# Nanobody variants against immunity protein Imm6

The target is immunity protein Imm6 from Actinomycetes.

Target sequence: MSYDLAVWEGSKPADDVIAGEVLTQLYDRYIDTEEEFPPSPRIAEYVAGLLARWVDLTEDEEDTSPWSTGPLIGEASGPFIYFPMRYSMAEEASAYAADLAASMGLVCYDPQARLLRP

Starting nanobody, numbered sequentially rather than by an antibody scheme: DVQLVESGGGLVQPGGSLRLSCVASGFTVSSHSMGWVRQAPGKGLEWVSDIRPKGNTHYADSVKGRFAISRDNAKNTLYLQMNRLKPEDTAVYYCARHSFLVRVFGVLDGAIAGQGTQVTVSS

All structures and changes in binding described here come from computation, not from measurement.

## CDR2 and target residues I31 to E34

Round 1 combines R52E and V107T. The predicted affinity class is improved over the start. Binder R52 forms a salt bridge with target E75 and a hydrogen bond to the target's Y82 backbone. Glutamate keeps only the packing against target I31 and puts like charges close together. Binder position 107 has no stable contact either way, so the contacts do not explain the gain. This variant becomes the parent sequence.

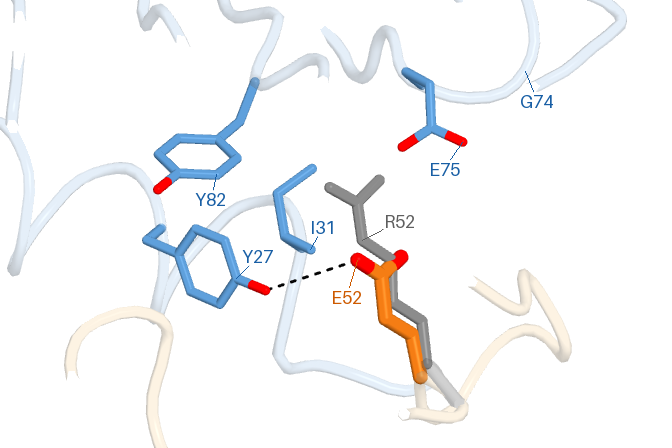
R52E near target I31, E75 and Y82, with the old side chain gray, the new one orange and target residues blue. Throughout, dashed lines are the polar contacts of just the one model drawn; the text goes by what most predictions agree on, which may be fewer bonds.

Round 2 tests P53H. Predicted affinity is greatly diminished versus the parent sequence. The binder's proline rests against target D32, T33 and E34, whereas the histidine variant cannot be placed reliably. A compact ring that restrains the backbone may be what this turn needs.

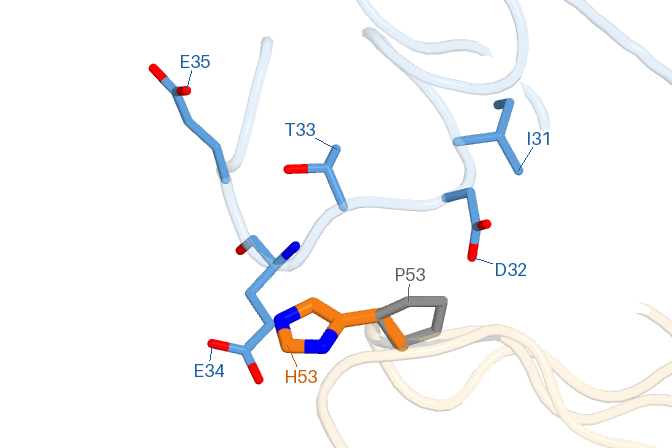
P53H, overlaid on the earlier design's pose, beside target D32, T33 and E34.

## CDR3, CDR1 and the surfaces they face

Round 3 pairs F100Y with V104E. Against the target, the variant is predicted to perform worse than the parent sequence. Binder Y100 keeps the packing against target L23, Y27 and Y82 and adds a hydrogen bond to T24. Binder E104 still meets target D4, P111 and Q112, but now sets a negative charge beside D4. Repulsion may outweigh the new bond, though neither mutation is tested alone.

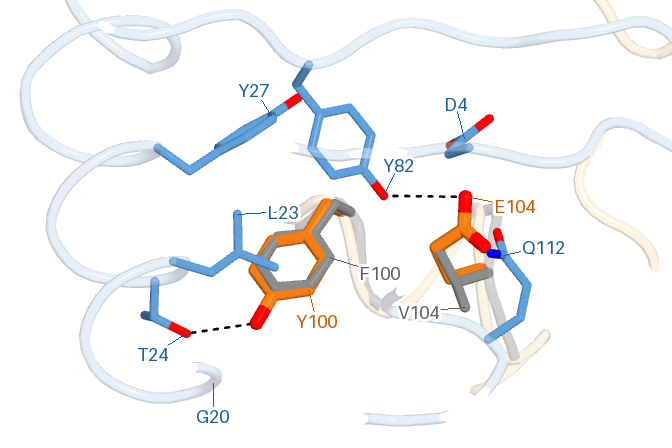
F100Y and V104E among target D4, T24, Y27 and Y82.

Round 4 introduces S30M and R103S. Carrying both, the binder is severely impaired in predicted binding relative to the parent sequence. Binder position 30 only grazes target E34 in either form. Serine at 103 reduces the salt bridge with target D4 to a hydrogen bond and no longer reaches target Y82, while binder F100 loses target L23 and Y82. Arginine's charge and length plausibly steady this loop, but S30M may share the cost.

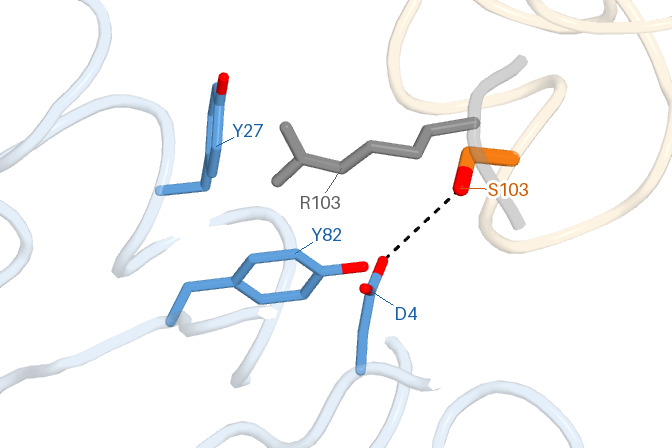
R103S with target D4, Y27 and Y82.

Round 5 makes S30K and S31K. The computed affinity class is essentially unaltered, and the parent sequence stays. Binder K30 gains a salt bridge with target E34, while position 31 gives up its hydrogen bond to that same glutamate. The two effects may cancel.

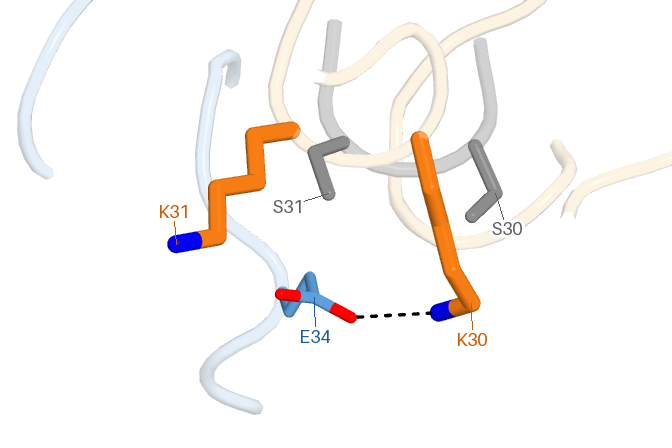
S30K and S31K beside target E34.

Round 6 couples S30K with F100W. Predicted affinity is improved over the parent sequence. Binder K30 again pairs with target E34. Tryptophan retains phenylalanine's contacts with target L23, Y27 and Y82, extends to P111 and hydrogen-bonds to T24. A broad indole ring with an NH donor seems suited to this hydrophobic patch and its polar edge. The contributions are not separated, and both mutations are carried forward.

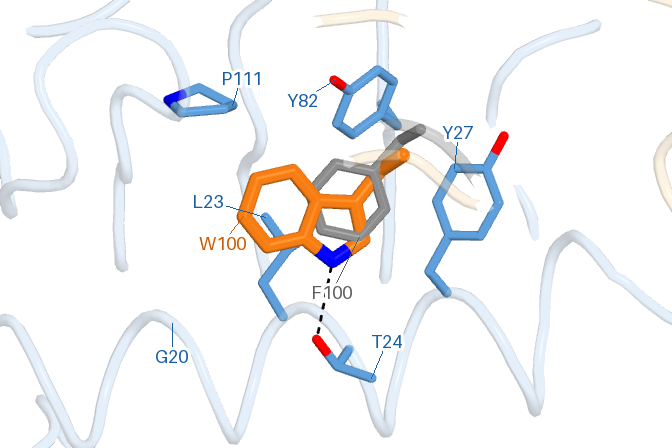
F100W among target L23, T24, Y27, Y82 and P111.

Round 7 applies W100F and F105N. The variant is expected to perform far worse against the target than the parent sequence. The smaller ring at binder position 100 keeps target Y27 and Y82 but loses L23, T24 and P111. Asparagine at 105 scarcely reaches target R114, against which phenylalanine packs. Reduced packing at both sites probably contributes.

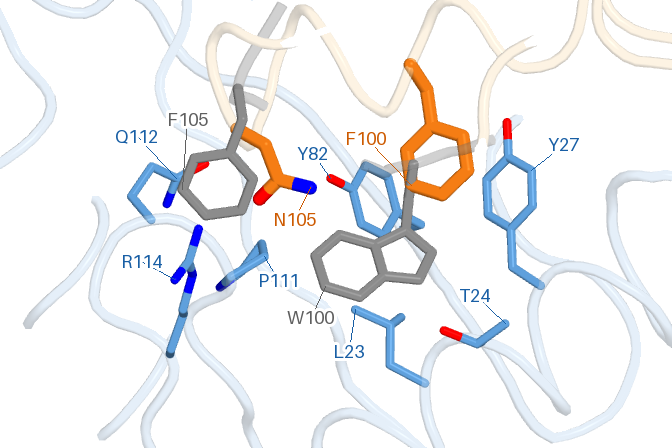
W100F and F105N with target L23, Y27, P111 and R114.

Round 8 tests F105G alone. With this mutation, the binder is impaired in modelled binding compared with the parent sequence. Glycine all but removes the contact with target R114, and binder W100 also loses its hold on target L23, T24 and P111. This suggests that the binder's F105 ring both touches the target and helps position the rest of CDR3.

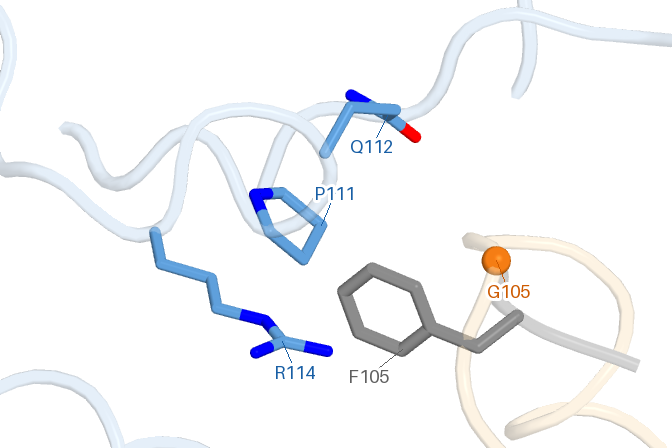
F105G near target P111, Q112 and R114.

## CDR2 and the acidic surface around target E75

Round 9 combines P53L and K54V. The predicted affinity class is severely compromised relative to the parent sequence. In the parent, binder P53 lies against target D32 to E34, and binder K54 hydrogen-bonds to the backbone of target Y30 and E35. The variant yields no trustworthy binding geometry. As in round 2, removing the proline may be responsible, although K54V could add to the loss.

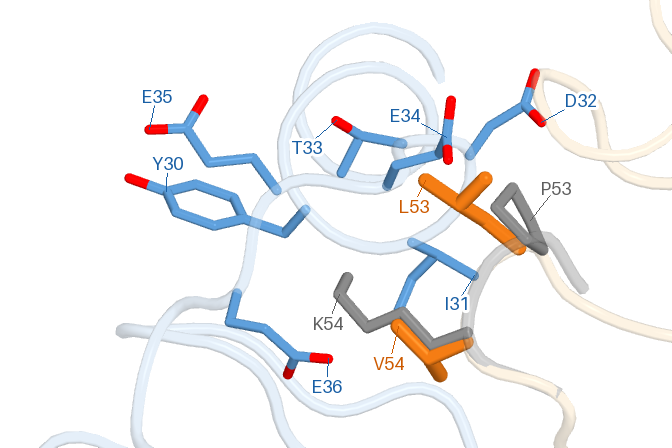
P53L and K54V, overlaid on the earlier design's pose, along target Y30 to E36.

Round 10 makes E52R, restoring the starting residue. Computed affinity is improved over the parent sequence. Arginine replaces the like-charge pairing at target E75 with a salt bridge and regains the hydrogen bond to the target's Y82 backbone. Binder N56 also bonds to target E75 again, and binder D61 gains a backbone bond with target M1. This single mutation supports a long, positive side chain here and argues against crediting glutamate for round 1. R52 joins the parent sequence, and T107 remains.

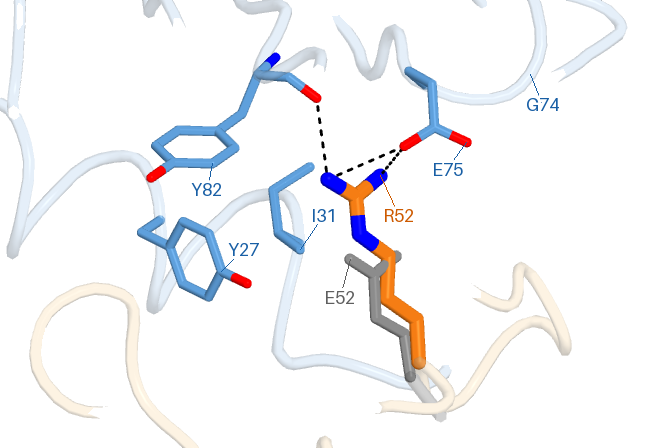
E52R near target I31, E75 and Y82.

Round 11 pairs K54R with L101E. Against the target, the variant is predicted to perform on par with the parent sequence. Arginine keeps the packing against target E36 but loses lysine's hydrogen bonds to target Y30, E35 and S77. Binder position 101 makes no lasting contact in either form. Those particular lysine bonds appear dispensable, and neither mutation is kept.

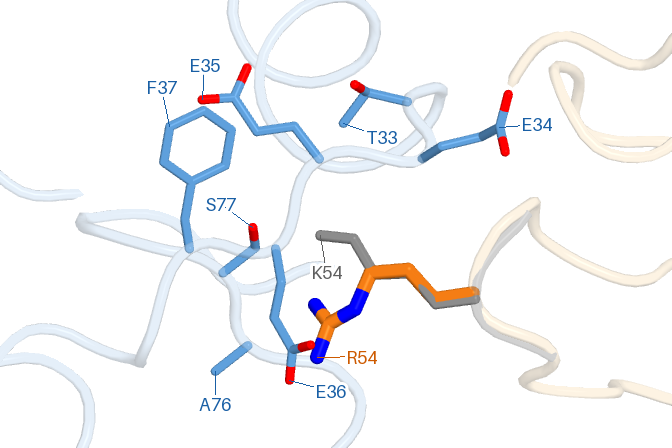
K54R beside target T33, E35, E36 and S77.

Round 12 tests N56V. Carrying it, the binder is impaired in predicted binding relative to the parent sequence. Asparagine hydrogen-bonds to target E75 and the G74 backbone, while valine merely brushes them. Binder H58 also loses target T69, and binder D61 loses its bonds to target M1 and Y87. The site seems to need a polar side chain that can donate hydrogen bonds.

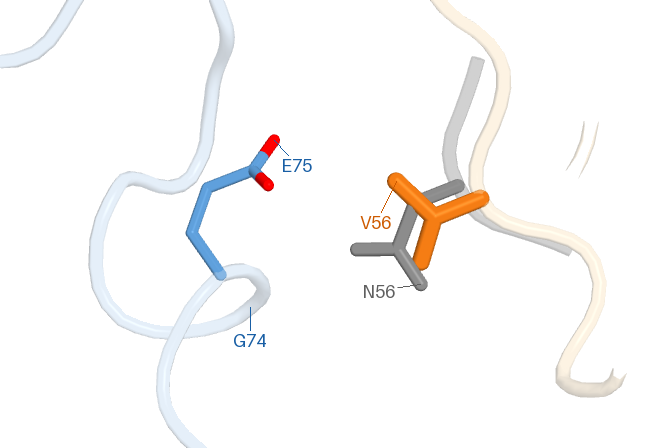
N56V next to target G74 and E75.

## Around target Y27, I31 and Y82

Round 13 introduces S33F and N56G. The modelled affinity class is severely compromised against the parent sequence. Binder S33 hydrogen-bonds to target D32, and binder N56 to target G74 and E75, but the variant's placement is too uncertain to show new contacts. Phenylalanine may crowd the site, and glycine lacks asparagine's bonding amide, so either could matter.

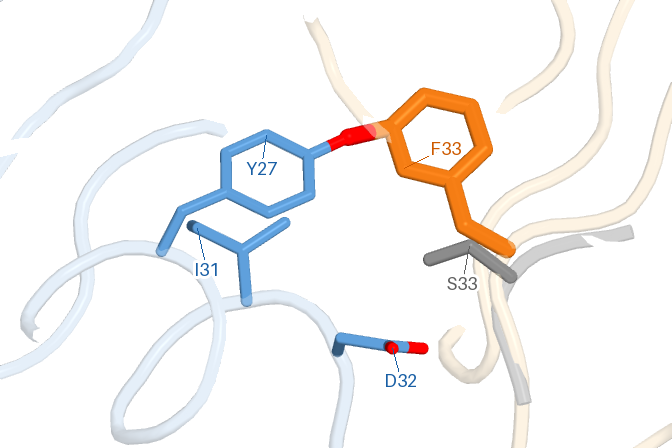
S33F with target Y27, I31 and D32.

Round 14 makes V104W. Predicted affinity is sharply diminished versus the parent sequence. The binder's valine sits against target P111 and Q112. Tryptophan spreads over target L23, T24, Y27, Y82 and P111 and hydrogen-bonds to Y82. Binder W100 already uses this patch, so the rings may compete for space or strain the loop. A wider set of contacts need not mean a better fit.

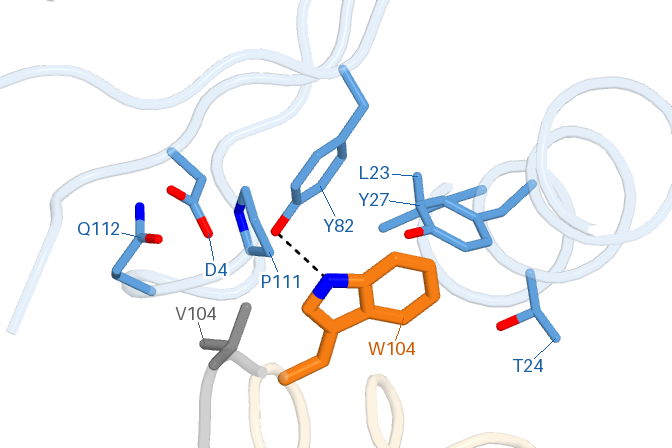
V104W among target L23, Y27, Y82, P111 and Q112.

Round 15 combines S33V and S99G. The variant is predicted to perform better against the target than the parent sequence. Valine gives up serine's side-chain bond to target D32, keeps the backbone bond, and packs against target Y27, I31 and D32. Binder G99 only skims target Y27, and binder K54 now bonds to the backbone of target G74 and A76. A small hydrophobic group at 33 plausibly fills spare room, though glycine may also help CDR3 settle. Both mutations are carried forward.

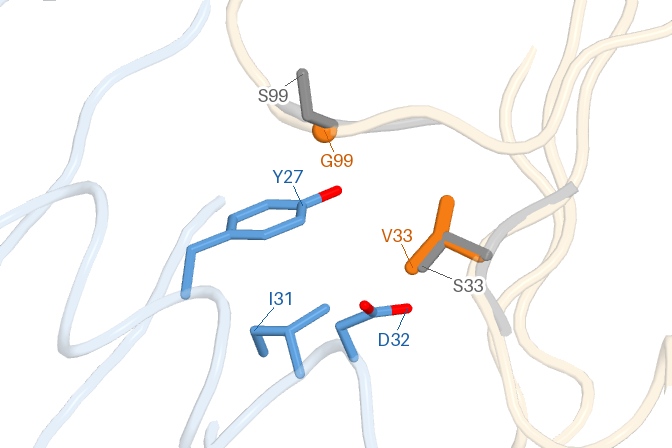
S33V and S99G near target Y27, I31 and D32.

Round 16 applies K54L and W100L. With this pair, the binder is impaired in computed binding compared with the parent sequence. Binder L54 trades hydrogen bonds to the target's G74 and A76 backbone for packing against acidic target E34 and E36. Binder L100 keeps target L23, Y27 and Y82 but loses P111 and the T24 bond. Leucine's shorter reach and lack of a side-chain donor could be costly at either position.

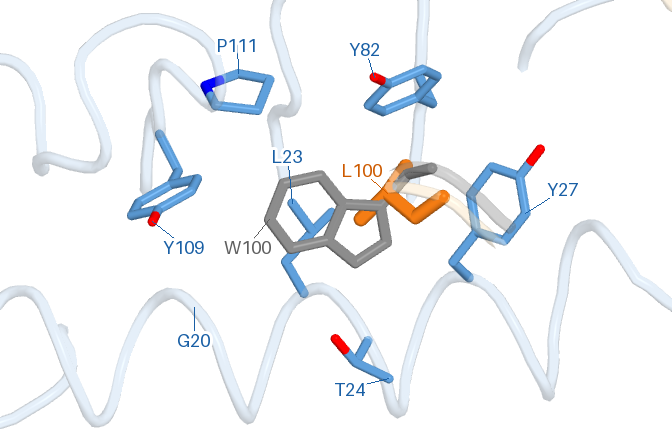
W100L among target L23, T24, Y27, Y82 and P111.

Round 17 pairs R52S with G99E. The predicted affinity class is severely compromised relative to the parent sequence. Serine keeps none of arginine's contacts with target I31, E75 and Y82, and binder N56 loses its bond to target E75. Binder E99 brings a negative charge close to target D28. Lost attraction and added repulsion may both be involved.

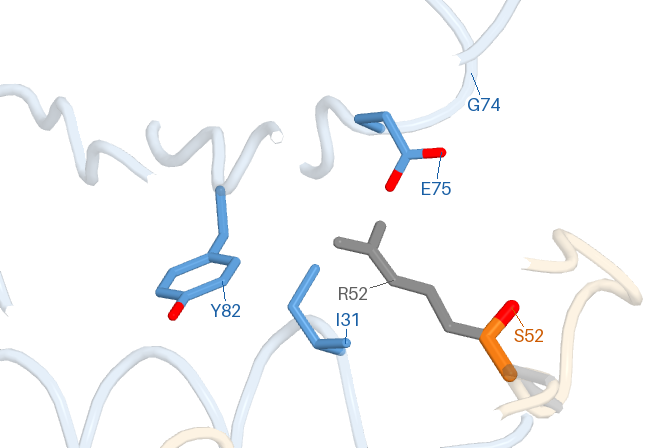
R52S near target I31, E75 and Y82.

## The whole interface

The best design overall is the round 15 variant. It differs from the start by S30K, S33V, S99G, F100W and V107T. Its predicted binding is far better than that of the start, and its interface is modelled with confidence.

Final sequence: DVQLVESGGGLVQPGGSLRLSCVASGFTVKSHVMGWVRQAPGKGLEWVSDIRPKGNTHYADSVKGRFAISRDNAKNTLYLQMNRLKPEDTAVYYCARHGWLVRVFGTLDGAIAGQGTQVTVSS

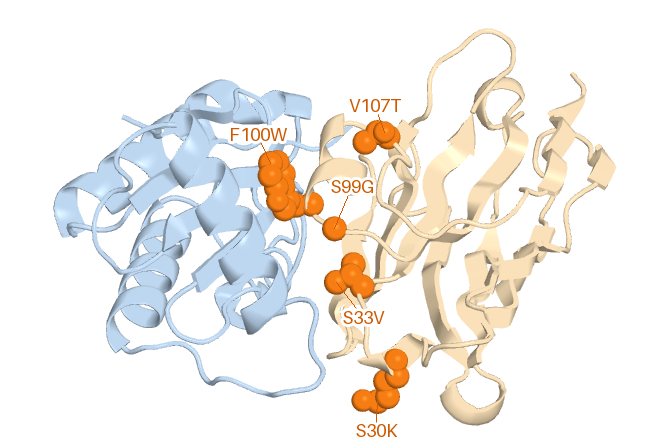
The final complex, with the target pale blue, the binder pale orange and side chains that differ from the start as orange spheres.

The predictions favor a binder that meets Imm6's acidic residues with positive charges and hydrogen-bond donors. Binder R52 and N56, both facing target E75, have the most direct support. Binder R103 at target D4 and binder K30 at target E34 fit the same pattern, on evidence from paired mutations only.

For packing, the predictions favor proline at binder position 53, a compact valine at 104 and an aromatic ring at 105 against target R114. Paired mutations also point to tryptophan at 100, covering target L23, Y27, Y82 and P111, and to a small hydrophobic residue at 33 beside target I31.

They disfavor bulk at binder positions 53 and 104, and probably at 33, as well as removing the amide at 56 or the ring at 105. Acidic side chains facing target E75, and probably D4 or D28, are also best avoided.